The target is Rpo5, a subunit of archaeal RNA polymerase.

Target sequence: MLKTEILQHNLVPEHTILSDEEAEKVLLDMNITEDQLPKILPNDPVVKAIEAKEGDILKITTKSQTAGIFVKYRIVRR

The starting binder has 69 residues and presents two helices to it.

Starting sequence: SPETEATILSLEAQQDRLDGIIMDLKEEVKSGKGSKETEAMIKAKIKEFDALTDKLSDAKAKLIEEEEQ

Co-folded model of the target and the binder:
């Protein structure tokens, strides 16, 4: 399997790398700092597939037929 | 495999529950009800979350490997 094919898997929600401006806005809206975000590892197959780097903040969007859209945030960090 | 998929779903469900707990504790701090104990609990729950992150990444890697066989 190509590493990027994991992004097409049914169990893998959309992962989007936030710009610095988007990340700053999210942190301000949540009234938190980067070290208060739960982390995702640089070696995570999805992180590798989207080519995210340490320090990037990811927006993870899960869509469900019954519950609608859920958004969560992670920081790429060891 | 169905077992690996079930593992991924279970780990994500556990992380989602921890997300909710962490958000509730942070709301206590923001509203002025928090204490040093509340902040320590937030750190502990984030540590629990991060331990699940390792397992989740491993399960995703296993899923990729299984599809190569």
């Amino acid at each position: 399997m190509l590493k990027t094919e994991i992004l097409q898997h049914n169990l893998v929600p959309e992962h989007t790398i936030l710009s610095d401006e988007e990340a700053e806005k999210v942190l301000l809206d949540m009234n938190i700092t980067e070290d208060q975000l739960p982390k995702i590892l640089p070696n995570d197959p999805v992180v590798k597939a989207i080519e995210a780097k340490e320090g990037d903040i990811l927006k993870i969007t899960t869509k469900s037929q019954t519950a609608g859209i859920f958004v969560k945030y992670r920081i790429v960090r060891r | 495999s169905p077992e690996t998929e079930a593992t991924i779903l279970s780990l994500e469900a556990q992380q989602d529950r921890l997300d909710g707990i962490i958000m509730d504790l942070k709301e206590e701090v923001k509203s002025g009800k928090g204490s040093k104990e509340t902040e320590a609990m937030i750190k502990a729950k984030i540590k629990e979350f991060d331990a699940l992150t390792d397992k989740l990444s491993d399960a995703k890697a296993k899923l990729i490997e299984e599809e190569e066989q």

The site includes the target's loop around Q36, P38 and K39, a neighboring helix carrying M30, and a strand bearing the basic K72 and R74. The structures and binding effects described here may be plausible, but all are computed and none is measured. Each candidate is built on the best design so far, the reference, and compared with it. Changed residues are always the binder's, and the partners they contact are the target's.

## Candidate 1

I46H with K60L is a poorer predicted binder. Histidine still rests against Q36, but leucine at 60 keeps only P45, giving up V46 and the salt bridge to D44. Binder T53 also loses its hydrogen bond to the K39 backbone. The lost polar contacts may explain the result.

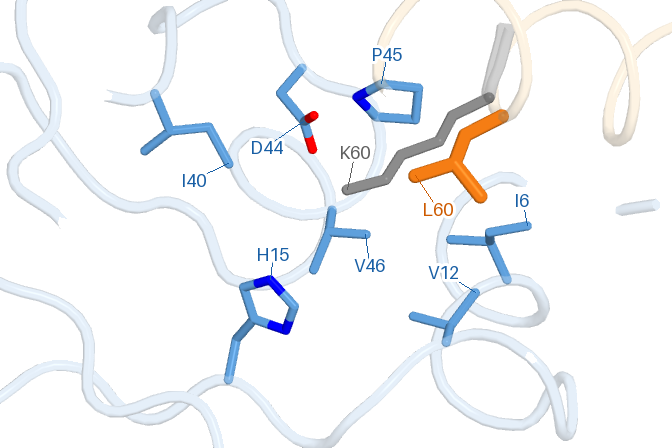
K60L near target D44, P45 and V46, with the old side chain gray, the new one orange and target residues blue. The close-ups each come from a single predicted structure, whose polar contacts are dashed; only those that persist from model to model count as bonds in the text.

## Candidate 2

The calculation disfavors M23G with E67R. Arginine keeps the contact with M1 and adds a hydrogen bond to H9, while glycine abandons M30. Glycine also tends to destabilize helices, which may outweigh the new bond.

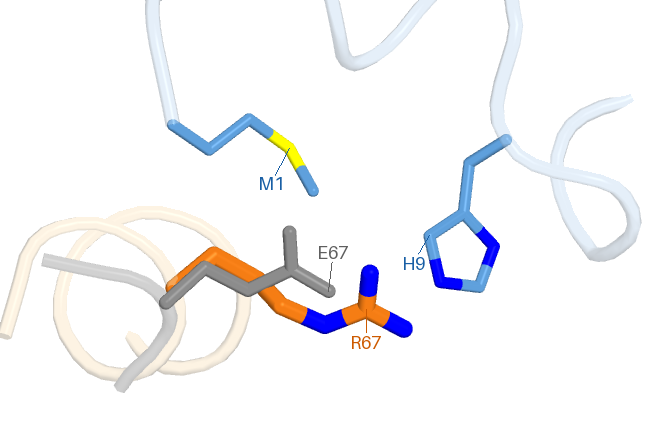
E67R beside target M1 and H9.

## Candidate 3

K26Q with K60R brings a predicted gain. Glutamine, like lysine, lies against I32 and bonds to the Q36 backbone. Arginine preserves the D44 salt bridge and reaches I6, while binder K30 picks up N31 and the D29 backbone. The broader interface may be what helps, and both changes enter the reference.

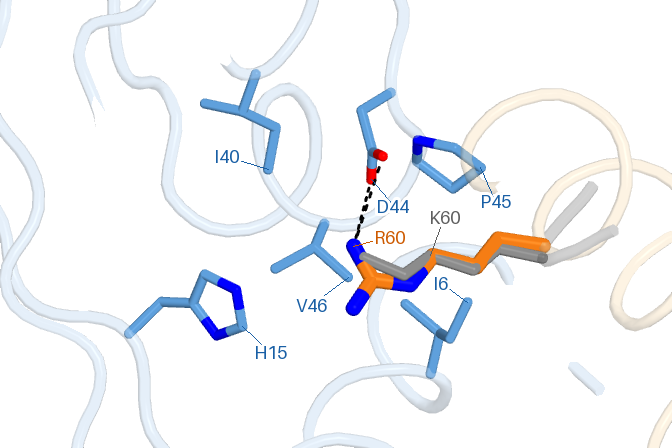
K60R among target I6, D44, P45 and V46.

## Candidate 4

M23Q with I42L gives a predicted loss. Neither position has a lasting partner in the reference; now glutamine grazes F70 and leucine meets Q36. These added contacts do not explain the loss.

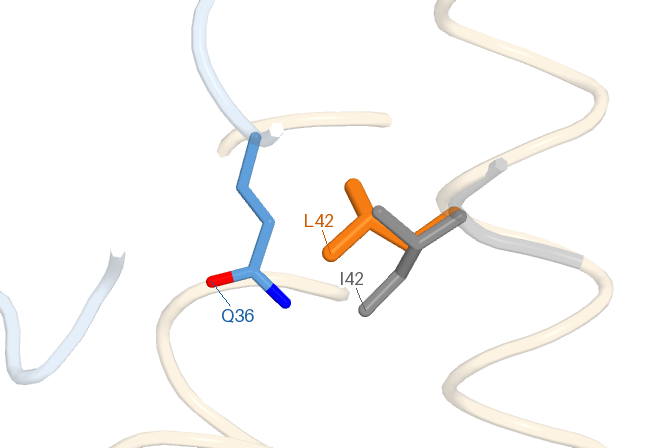
I42L next to target Q36.

## Candidate 5

Pairing I22V with I42L is disfavored by the calculation. Valine skims P38 as isoleucine did, and L42 again reaches Q36. The contacts offer no clear cause.

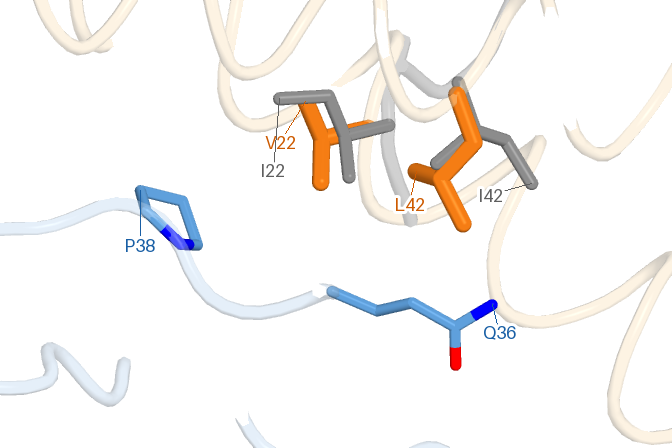
I22V and I42L with target P38 and Q36.

## Candidate 6

D24E, I42L and R60K together make a far better predicted binder. Position 24 stays off the target, L42 meets Q36, and K60 lets go of everything arginine held, including D44.

The binder repositions. Its E5 and L9 leave target L11, and its D19 replaces D16 as the partner of K72. Binder I22 settles onto P38, and Q26 onto M30. This new seating probably matters more than any one side chain, since I42L also appeared in two predicted losses. All three changes carry forward.

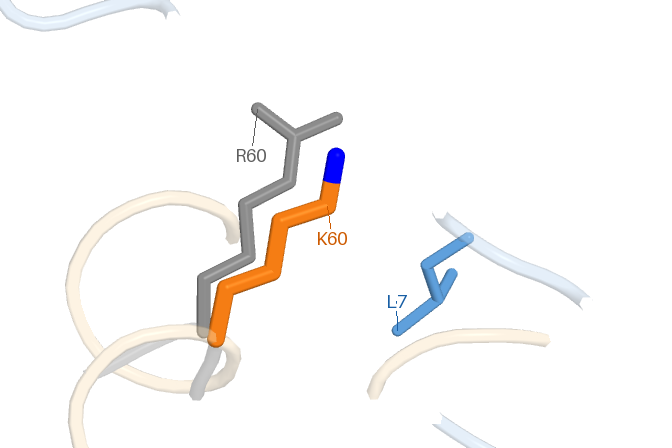
R60K near target L7, with the old binder laid onto the new pose.

## Candidate 7

S1I, E5Q and D50E produce a large predicted loss. The binder cannot be placed reliably, so its new contacts are unknown. In the reference, positions 1 and 5 are free of the target, whereas D50 lies against K39, bonds to its backbone and pairs with R77. Lengthening that acid is therefore the likeliest cause, though an unproven one.

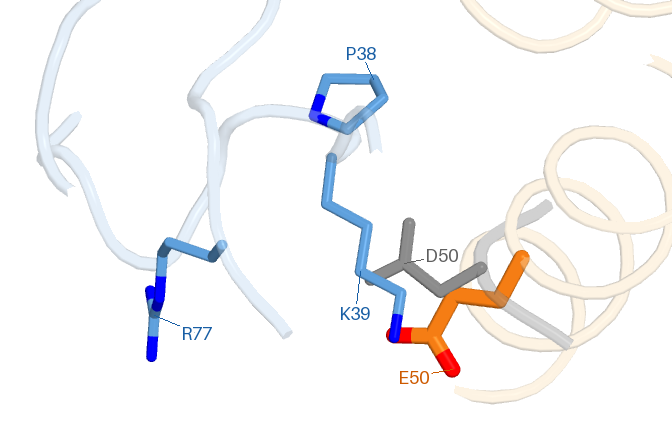
D50E with target P38, K39 and R77.

## Candidate 8

The calculation strongly disfavors D50G with T53S. Glycine loses the backbone hydrogen bond and the R77 salt bridge. Serine bonds to the K39 backbone but lacks threonine's packing against K39 and L41. The binder regains its early contacts with L11 while its Q26 leaves M30, suggesting that this part of the second helix helps hold the newer seating.

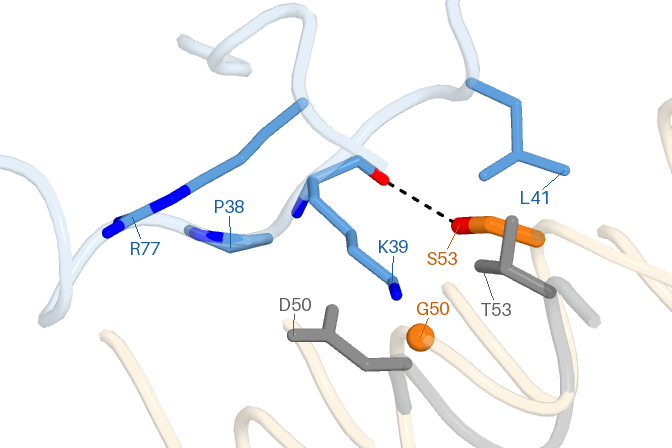
D50G and T53S with target K39, L41 and R77.

## Candidate 9

I22V with M23Q is a better predicted binder. The smaller valine still covers P38, and position 23 trades methionine's contact with F70 for a light brush against V71 and K72. The contacts give no obvious reason for the gain. Each change was disfavored earlier alongside I42L, so their value may depend on each other or on the new seating. Both join the reference.

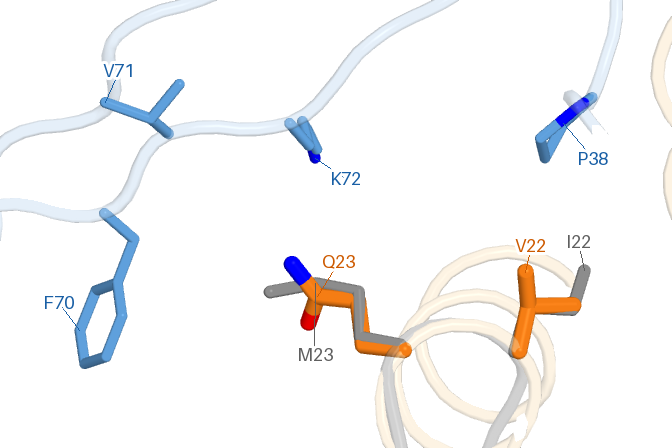
I22V and M23Q near target P38, F70, V71 and K72.

## Candidate 10

A large predicted loss follows Q23N, K30N and L42Y. N23 falls out of contact. N30 leaves M30 to hydrogen bond with Q36 and the N31 backbone, and Y42 swaps packing against Q36 for a bond to its backbone. The binder slides, lifting its V22 from P38 and Q26 from M30. The new hydrogen bonds apparently cannot replace that nonpolar contact.

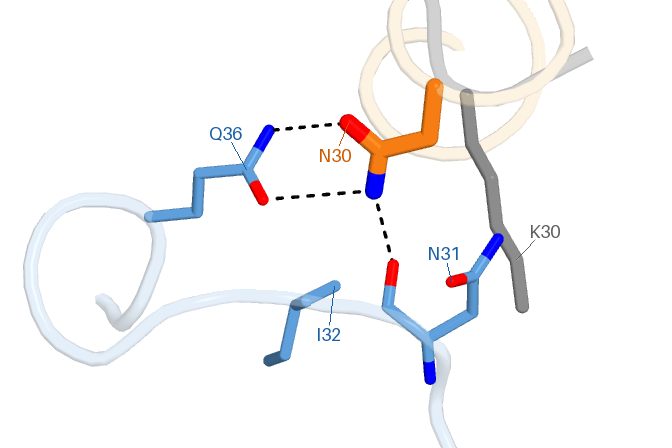
K30N by target N31, I32 and Q36, with the old binder laid onto the new pose.

## Candidate 11

Q26A with K30N is a far poorer predicted binder. Alanine touches Q36 but cannot bond to its backbone, and both positions lose M30. N30 makes the same polar contacts as before, and the binder again drifts toward L11. Uncovering the target's methionine may be costly.

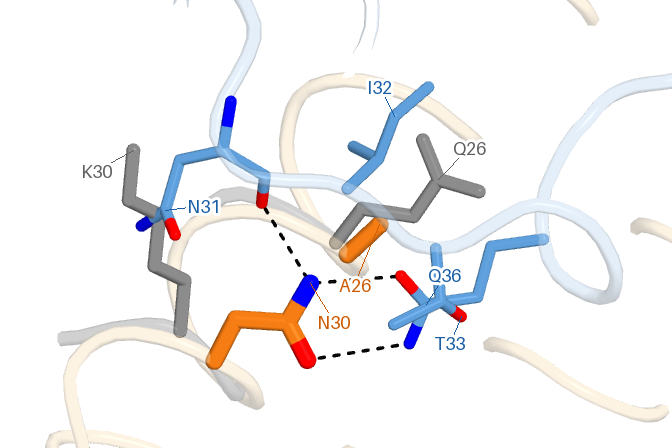
Q26A and K30N near target N31, I32 and Q36, with the old binder laid onto the new pose.

## Candidate 12

Q26N, V29S and S57H are strongly disfavored by the calculation. Asparagine keeps M30 but, a carbon shorter, misses the Q36 backbone. Serine bonds to the backbone of M30 and N31, giving up valine's packing against N31 and I32. Histidine firms up faint contacts with L41 and N43, evidently without compensating.

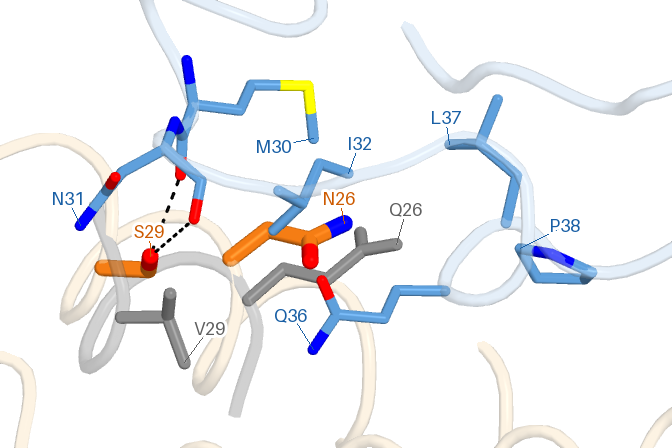
Q26N and V29S with target M30, N31, I32 and Q36.

## Candidate 13

Q26I, V29M and E39Y amount to a predicted loss. Isoleucine covers M30 but has no polar group to offer the Q36 backbone. Methionine retains I32 and loses N31, including the backbone hydrogen bond, while tyrosine leans on Q36 more than glutamate did. Greasier side chains alone seem insufficient here.

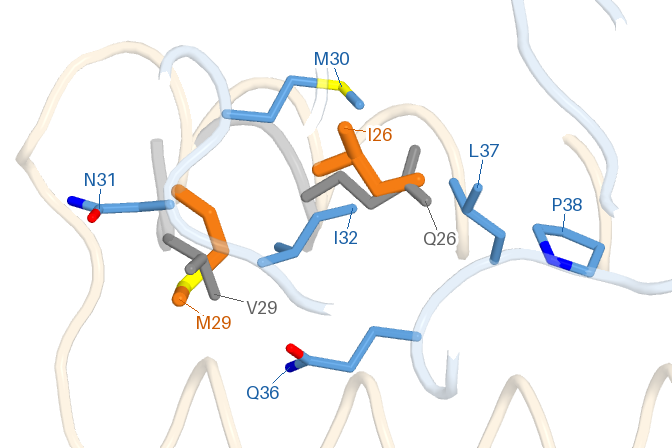
Q26I and V29M with target M30, N31, I32 and Q36.

## Candidate 14

With V29Q, K30I and I46W, the predicted loss is large. Glutamine releases N31 and I32, and isoleucine at 30 moves from M30 to N31. Tryptophan keeps the partners of I46, namely Q36, L37 and P38, yet the binder is displaced and its D19 parts from K72. The bulkier ring or the loosened first helix could be responsible.

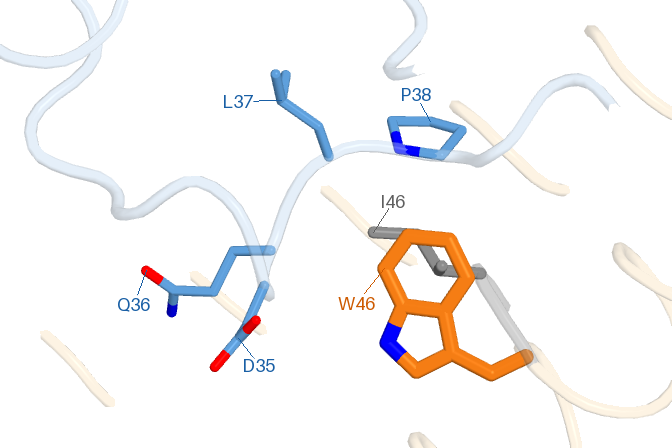
I46W against target Q36, L37 and P38.

## Candidate 15

V22I, D50G and T53S yield a far poorer predicted binder. The restored isoleucine still contacts P38. Glycine loses K39 and R77, and serine again trades packing for a bond to the K39 backbone. The binder moves much as in candidate 8, which points to the two shared changes.

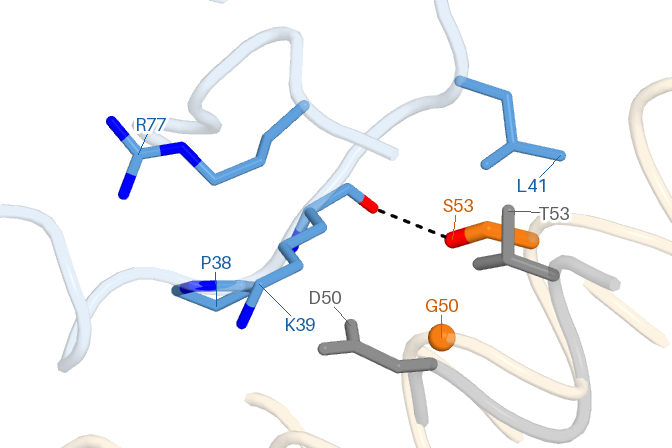
D50G and T53S beside target K39, L41 and R77.

## Candidate 16

The calculation strongly disfavors Q26I with D54E. Glutamate keeps the K39 salt bridge and adds packing against K39 and L41, though binder T53 loses K39. Binder E39 gains a hydrogen bond to Q36. Isoleucine again holds M30 without the Q36 backbone bond, a deficit common to every replacement of Q26 so far and a plausible contributor.

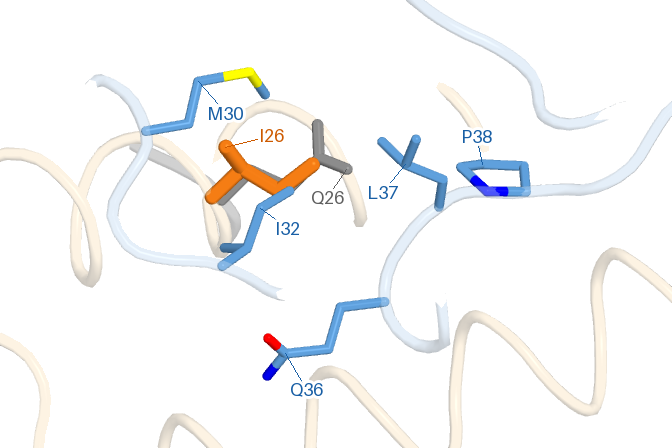
Q26I among target M30, I32 and Q36.

## Candidate 17

R17T with D19E leads to a large predicted loss. Position 17 has no partner before or after. Aspartate at 19 bridges K72 and R74, whereas glutamate keeps R74, drops K72 and touches P38, with the binder in a different orientation. Charge is conserved at 19, so length may matter, although an indirect effect of R17T remains possible.

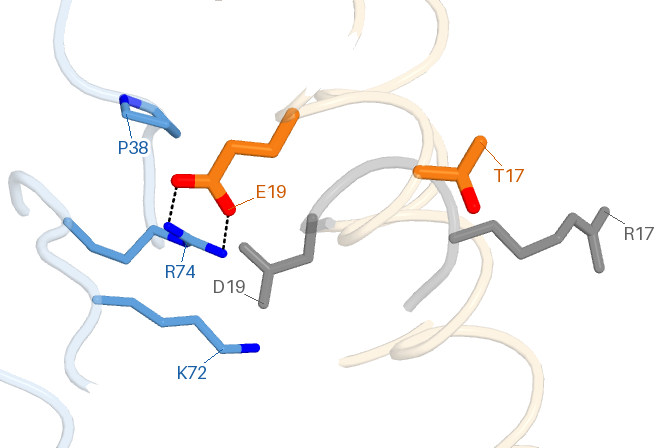
R17T and D19E with target P38, K72 and R74.

## Candidate 18

Q23G with D50G is a far poorer predicted binder. Position 23 loses only its slight contact with V71 and K72, but G50 forfeits the R77 salt bridge and the K39 backbone bond. Both glycines may also weaken their helices.

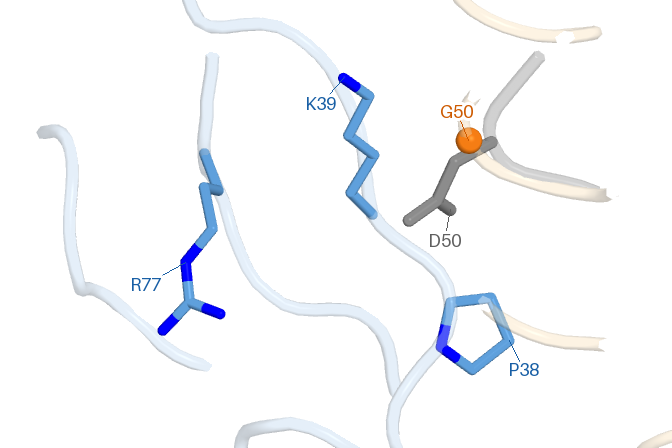
D50G near target P38, K39 and R77.

## What the target wants

The best design is candidate 9, a far better predicted binder than the start, with a confidently modelled interface. It carries I22V, M23Q, D24E, K26Q and I42L, and position 60 is lysine again.

Final sequence: SPETEATILSLEAQQDRLDGIVQELQEEVKSGKGSKETEAMLKAKIKEFDALTDKLSDAKAKLIEEEEQ

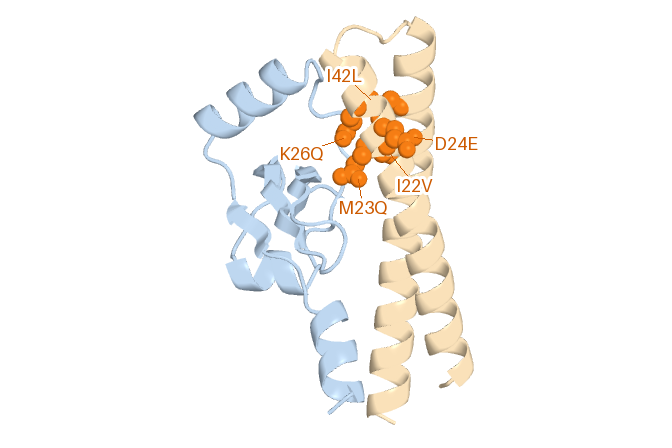
The final complex, with the target pale blue, the binder pale orange and side chains that differ from the start as orange spheres.

The predictions favor a compact nonpolar center flanked by short acids, though changes always came in groups, so each preference is an inference. Binder V22, I46 and F49 gather around target P38, L42 lies against Q36, and T53 covers K39 and L41. Aspartates meet the basic residues: D19 pairs with K72 and R74, D50 with R77 and the K39 backbone, and D54 with the K39 side chain.

Binder position 26 appears to need a side chain long and polar enough to reach the Q36 backbone, as glutamine does while also covering M30. Binder K30 shares that methionine, and V29 fits against N31 and I32.

The predictions argue against lengthening those aspartates, putting glycine in the helices, shortening positions 26 or 30, placing large rings at 42 or 46, and trading packing for extra hydrogen bonds. They favor a binder seated over target M30 and P38, even at the price of the outlying contacts with L11 and D44.